Designing a minibinder against signal peptidase I

This site on a Bacillaceae signal peptidase I poses a problem of mixed chemistry. Nonpolar side chains lie among charged ones on a helix and its neighboring strands, so a binder must cover greasy patches while accommodating charges and exposed backbone. All structures here are computed, and each reported effect rests on a model's assessment of the interface rather than on measurement.

Target sequence: MQNNSDSVALITKVLKKYDEIDLPAEGTSMFPLIKKGDICTFRRCDPSEFQRGDIILFLTSEGRLVAHRLMHKKLTIDKCYFLFKGDTNLGFDEPIFEENIIGKLALVKRNQIKFSSANLVVHAWSRLIIWFPIISYWLRLYLNRKRKLQF

Starting binder: MTLLEAYLRAFRKLLRRERRAARDGPSPREERRLRRAFEEWQRLVNEYPGERRRGRSRRPWFGAIQ

A model of the two together, with the target as the first chain:
């Protein structure tokens, strides 16, 4: 079930007001860094400071809240747009413009363990998943096999 | 009351407080109430994640990310 427009507007406003927000994760697109039920901390952000590999919370054209990895930043005369990809996805998301950027991932909380986005292992993972796109394919295969066994 | 019910109640209260603040303009009292509603919701997100993680909820959590 997707968030409605009131929920998205609320989240955007309170993040701007209070600088940080914790949100529960659904989906598997950022597996294994982010798993279903993890609590993710997002901070208010300045898109001019983004680096390749940062994980960004954004709003899609369909009104969904998504947190994916920044792969590419494009500058045009009038606008900046971003290309994101889930770690288990083979292709880029739709182009995302600055006005649809909400926050930047700072922390993942799982079973009382916390993983900072500044953690060296997390950083190394970001380099591996960017440099070796075949890893995304292997993750997709694993998740597909796991889903079949659960039926 | 279940954790999911408490979470949804807290989120709806936050939404009402934000709507009231937007409609009526900022006041110190409404800002304090808004912050308290936010903090309560955030506490529930953080203090009771297990029910959500075990996949037993049949309702989407408002505020969940993909």
């Amino acid at each position: 079930m997707q968030n409605n427009s009131d929920s998205v507007a609320l989240i955007t406003k309170v993040l701007k007001k209070y600088d940080e927000i914790d949100l529960p994760a659904e989906g598997t697109s950022m597996f294994p860094l982010i798993k279903k039920g993890d609590i993710c901390t997002f901070r208010r952000c300045d898109p001019s400071e983004f680096q390749r590999g940062d994980i960004i919370l954004f709003l899609t054209s369909e009104g969904r809240l998504v947190a994916h990895r920044l792969m590419h930043k494009k500058l045009t005369i009038d606008k900046c747009y971003f290309l994101f990809k889930g770690d288990t996805n083979l292709g880029f998301d739709e182009p995302i413009f600055e006005e649809n950027i909400i926050g930047k991932l700072a922390l993942v909380k799982r079973n009382q363990i916390k993983f900072s986005s500044a953690n060296l292992v997390v950083h190394a993972w970001s380099r591996l998943i960017i440099w070796f796109p075949i890893i995304s394919y292997w993750l997709r295969l694993y998740l597909n096999r796991k889903r079949k066994l659960q039926f | 009351m279940t954790l999911l019910e408490a979470y949804l109640r807290a989120f709806r209260k936050l939404l009402r407080r934000e709507r009231r603040a937007a409609r009526d303009g900022p006041s110190p009292r409404e800002e304090r109430r808004l912050r308290r509603a936010f903090e309560e919701w955030q506490r529930l997100v953080n203090e009771y994640p297990g029910e959500r993680r075990r996949g037993r909820s049949r309702r989407p959590w408002f505020g969940a990310i993909q």

The 66-residue binder meets the target with two helices and a terminal loop. Each variant changes binder residues in the running best, initially the starting design, and is compared with it.

1. With R19->F, L34->Q, R35->E and F38->N, predicted binding is much weaker. The model cannot place this variant reliably, so only the old contacts offer clues. R19 pairs with target D6, while on the second helix L34, R35 and F38 cover target K17, Y18, V14 and I21. Losing both a charge pair and nonpolar cover could explain the drop.

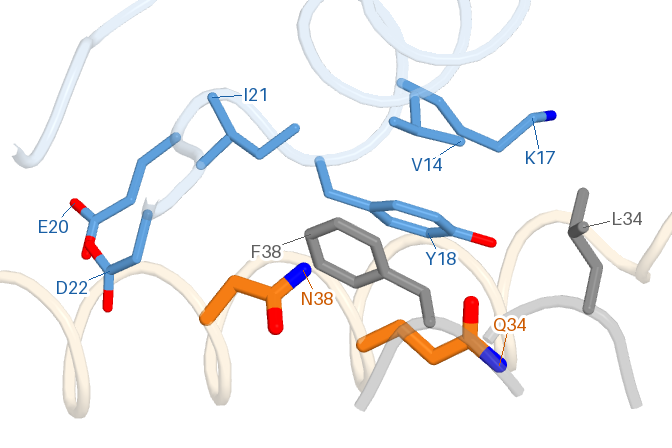
F38->N and L34->Q are overlaid on the earlier pose near target V14, K17, Y18 and I21, with old side chains gray, new ones orange and target residues blue. Throughout, dashed lines are the polar contacts of just the one model drawn; the text follows the consensus of the predictions, so the two can differ.

2. The combination E18->Y, E31->I, R53->H and F62->Y scores far below the running best, and its placement is uncertain. It removes the salt bridges from E18 to target K13 and from E31 to target K17. R53 and F62 only graze the target, making the lost acids plausible but unproven causes.

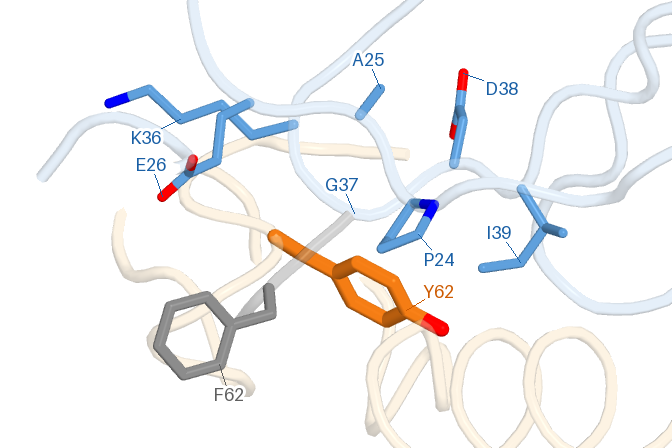
F62->Y is overlaid on the earlier pose, with target P24, E26, K36 and I39.

3. E30->N and R52->I leave predicted binding about level. Position 30 makes no lasting contact either way. Isoleucine at 52 finds target P24, a suitable nonpolar partner that arginine does not hold, but this brings no net gain and neither change is kept.

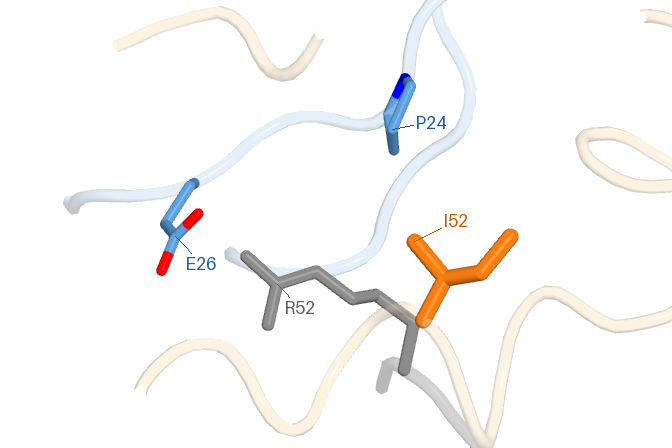
R52->I is shown with target P24 and E26.

4. F38->I with Q66->G comes out far behind in the prediction, without a dependable pose. Isoleucine is nonpolar but may be too small to span target V14, Y18 and I21 as the ring does. Glycine could also loosen the binder's tail, where Q66 forms a backbone hydrogen bond with target L65.

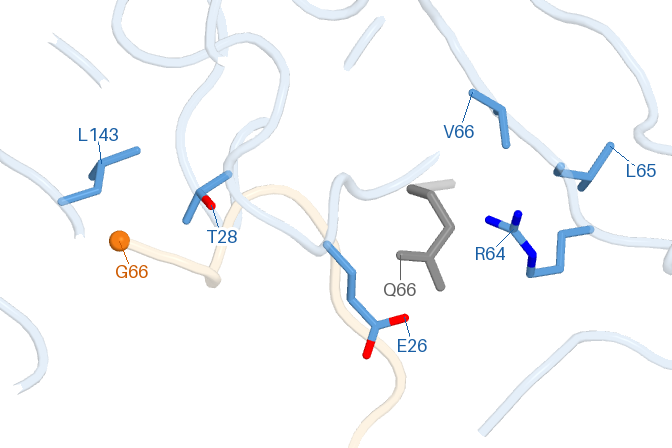
Q66->G is overlaid on the earlier pose near target R64, L65 and V66.

5. Predicted binding is much weaker after F11->L and E18->W, and the binder's position is unresolved. On the first helix, F11 rests against target S7 and L10, and E18 against target L10 and K13. Leucine offers less surface, and tryptophan cannot pair with the lysine's charge; either could matter.

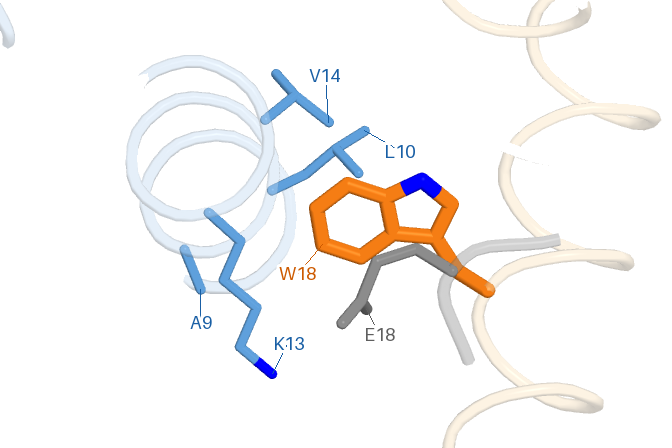
E18->W is overlaid on the earlier pose beside target L10 and K13.

6. L15->E and E31->S score far below the running best, with no trustworthy arrangement. A carboxylate replaces the leucine touching target L10, near acidic target D6, while serine gives up the salt bridge to target K17. Both look like poorer chemical matches.

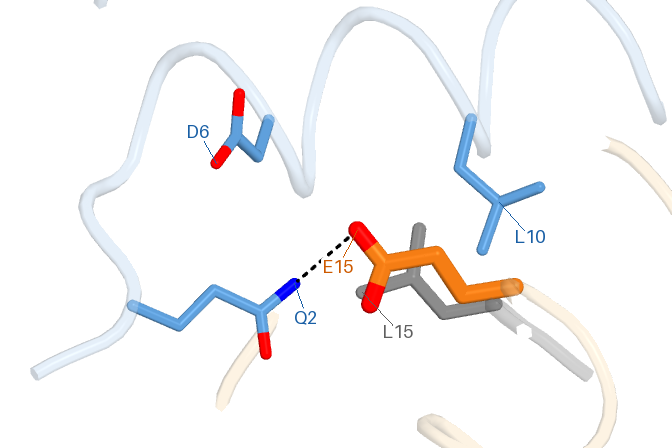
L15->E is shown with target Q2, D6 and L10.

7. Together, E18->I, R35->K, F62->W and A64->G come out far behind in the prediction. The old contacts at stake include E18 with target K13, R35 with target Y18, and A64 with target N3 and E26. Lacking a reliable new pose, we cannot tell which matters.

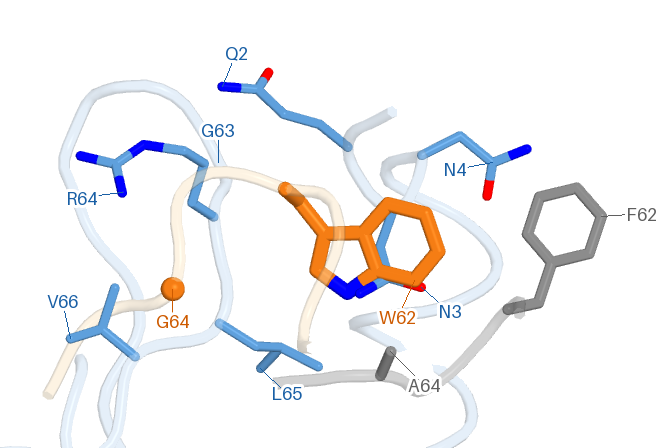
F62->W and A64->G are overlaid on the earlier pose near target N3, N4 and L65.

8. With E30->N, R52->I, R53->A and F62->P, predicted binding is stronger, and all four are carried forward. I52 touches target G37, A53 loses a faint contact with target N111, and P62 grazes target N3 and S7 as phenylalanine did. The first two changes are neutral in variant 3, which points to the other two or to the combination. Contacts explain little, though proline may stiffen the loop.

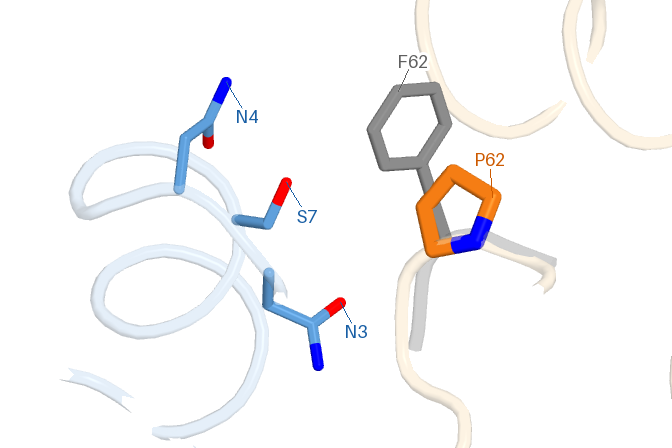
F62->P is shown with target N3, N4 and S7.

9. F11->M, R35->N, Q42->R and P60->K score far below the new running best. R42 forms a salt bridge with target D22, but loses glutamine's contact with target I21 and its hydrogen bond to the target backbone. M11 keeps only target L10, N35 hydrogen-bonds to target Y18 without packing against it, and K60 reaches target E26. Binder R19 also loses target D6. The new contacts apparently cannot repay these losses.

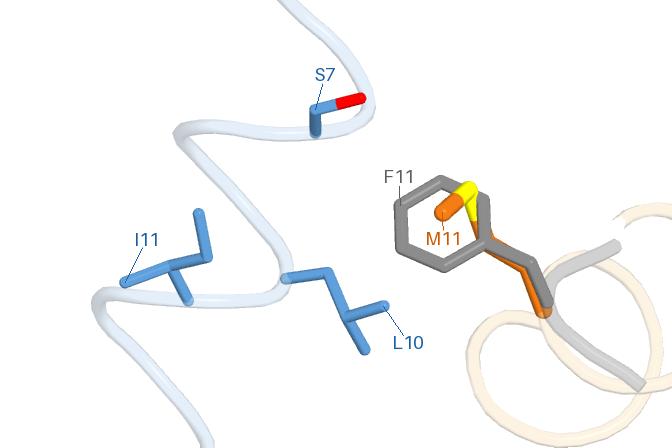
F11->M is shown with target S7, L10 and I11.

10. E18->A, E31->D, V45->L and P62->F make predicted binding much weaker and leave the pose in doubt. Alanine cannot pair with target K13, and the shorter aspartate may fall short of target K17. Leucine could crowd valine's place against target D22, L23 and I39, and the loop loses its new proline.

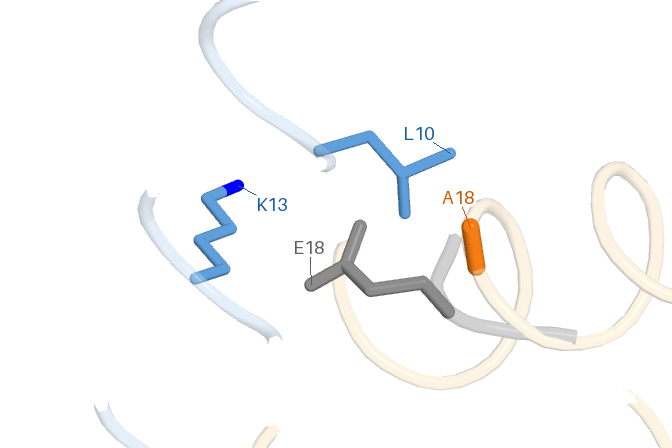
E18->A is overlaid on the earlier pose beside target L10 and K13.

11. The variant with F11->Y, R19->Y, A64->H and I65->L comes out far behind in the prediction and cannot be positioned with confidence. It adds a hydroxyl to the ring beside target L10, removes the charge pair with target D6, and adds bulk by target E26. It also reshapes I65, which nestles among target L23, A25, C40, F42 and L57. No single cause can be identified.

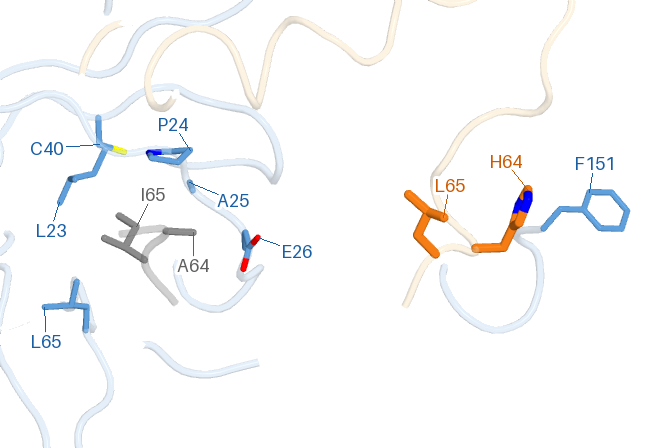
I65->L and A64->H are overlaid on the earlier pose near target L23, A25, E26 and C40.

12. P49->A and W61->L score above the running best, and both are kept. A49 touches target G37 as well as I39, while L61, like the tryptophan, only skims the surface. Binder V45, N46 and I52 gain target P24, I39 and K36, respectively, although a few other contacts fade. Removing a helical proline may let the second helix settle better, but the two changes are not tested apart.

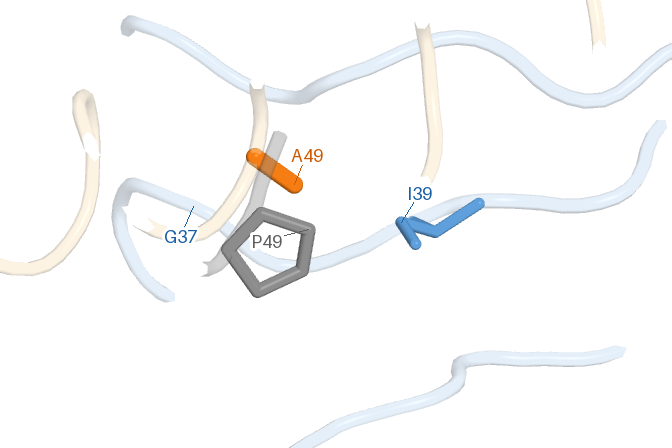
P49->A is shown with target G37 and I39.

13. After L15->N and A64->L, predicted binding is essentially unchanged, and neither is adopted. N15 still touches target L10, and L64 adds target P24 to its contact with E26. Binder R19 loses its salt bridge to target D6 while R59 gains one to target E26, so gains and losses may cancel.

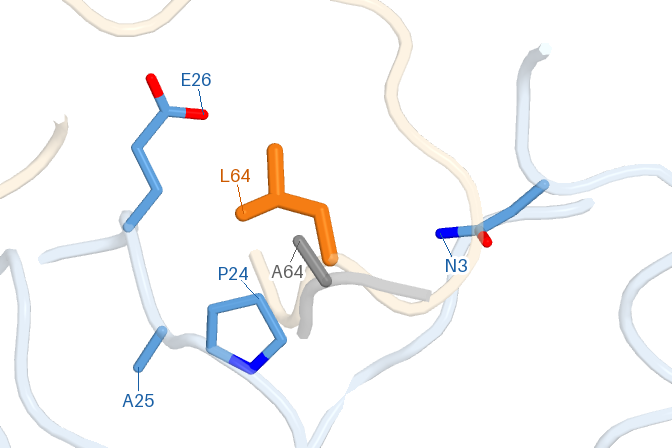
A64->L is shown with target P24, A25 and E26.

14. L14->M with A49->L comes out behind in the prediction. M14 retains target L10, but L49 loses target G37, and nearby binder N46 loses target I39. A bulkier residue at 49 may hold the helix away from the target, though methionine could share the blame.

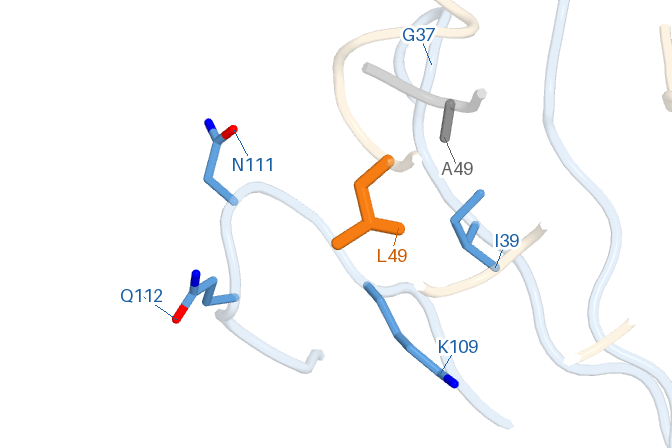
A49->L is shown with target G37, I39 and K109.

15. Predicted binding is much weaker with F11->N and A64->W. The small, polar N11 scarcely reaches target S7 and L10. W64 contacts target P24 and E26, as leucine does in variant 13, which suggests the lost phenyl ring is the larger problem. Tryptophan's bulk may still contribute.

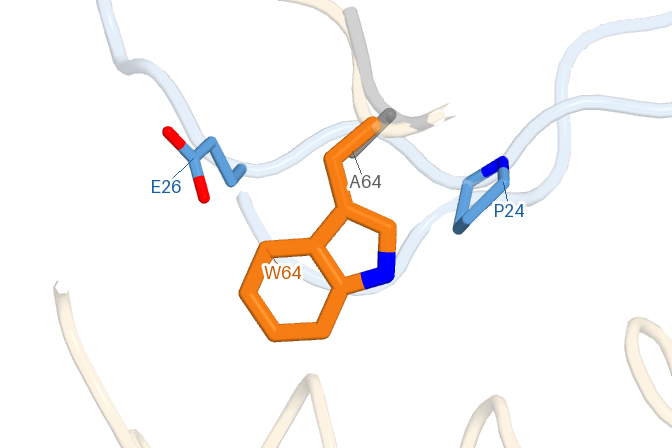
A64->W is shown with target P24 and E26.

16. R35->I and G63->A score below the running best. I35 still lies against target Y18, but the backbone hydrogen bond to it disappears. A63 presses on target I11 where glycine only brushes the surface, and binder N46 and A49 lose target I39. Branching in the helix or a methyl group in the loop may disturb the fit.

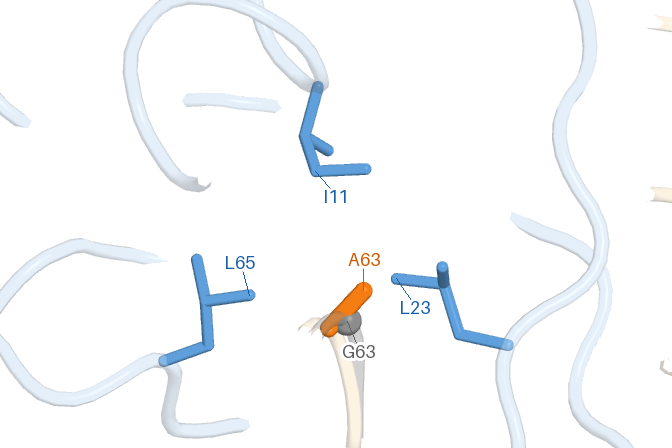
G63->A is shown with target I11, L23 and L65.

17. E18->Y, A21->V, N46->R and A53->R come out about even in the prediction and are not kept. Y18 covers target L10 and K13 without the salt bridge, and V21 makes no lasting contact. R46 pairs with target D22, and R53 hydrogen-bonds to target G37 and N111. The charge at 18 is thus dispensable here, perhaps because the arginines compensate.

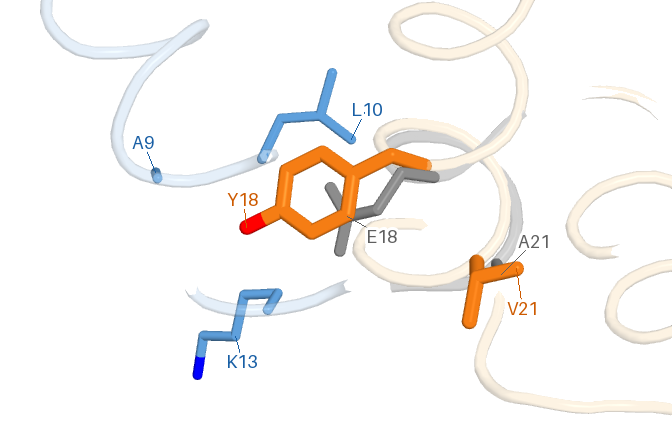
E18->Y and A21->V are shown with target A9, L10 and K13.

18. R35->E and I65->L score level with the running best, which stands. E35 preserves both the packing and the backbone hydrogen bond with target Y18, so positive charge seems unnecessary there. L65 fills the same pocket, adding target A67 and a backbone hydrogen bond to target G27. The losses in variants 1 and 11 may therefore arise from their other changes or their earlier backgrounds.

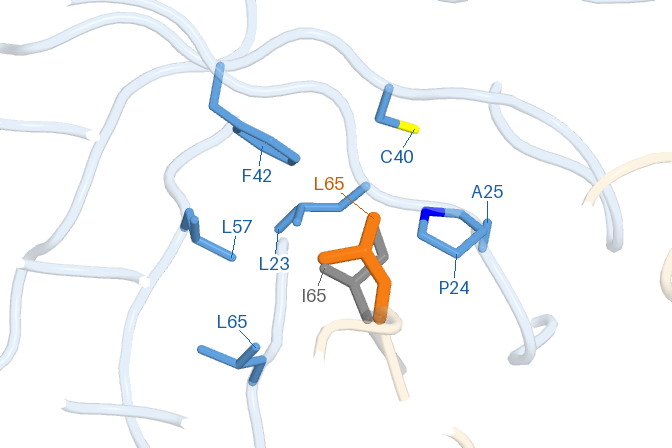
I65->L is shown with target L23, A25, C40 and F42.

The best design is variant 12, carrying E30->N, P49->A, R52->I, R53->A, W61->L and F62->P. Its modelled interface is confident, and its predicted binding is much stronger than the starting design's.

Final binder: MTLLEAYLRAFRKLLRRERRAARDGPSPRNERRLRRAFEEWQRLVNEYAGEIARGRSRRPLPGAIQ

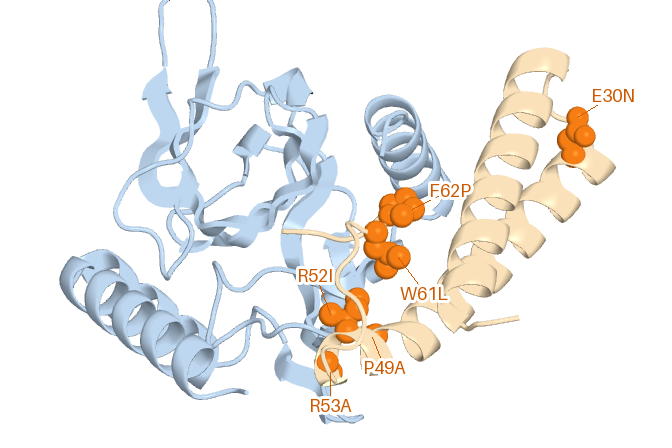
The final complex has the target in pale blue, the binder in pale orange and the changed side chains as orange spheres.

The predictions favor keeping binder F11 against target L10, F38 across target V14, Y18 and I21, and E31 paired with target K17. Every variant that replaces one of these falls far behind, though always with other changes present. In the loop, position 65 suits isoleucine or leucine, which fills the pocket at target L23, C40 and F42 while its backbone bonds to target P24 and E26. Position 35 accepts either charge on a long side chain that lies along target Y18.

Around these anchors, the favored design has a small alanine at 49 beside target G37 and I39, and leucine, proline and glycine at 61 to 63. The predictions argue against shrinking the aromatic anchors or making them polar, and more tentatively against adding bulk at 49 or 63. They show no net reward for extra salt bridges, especially when existing packing is lost.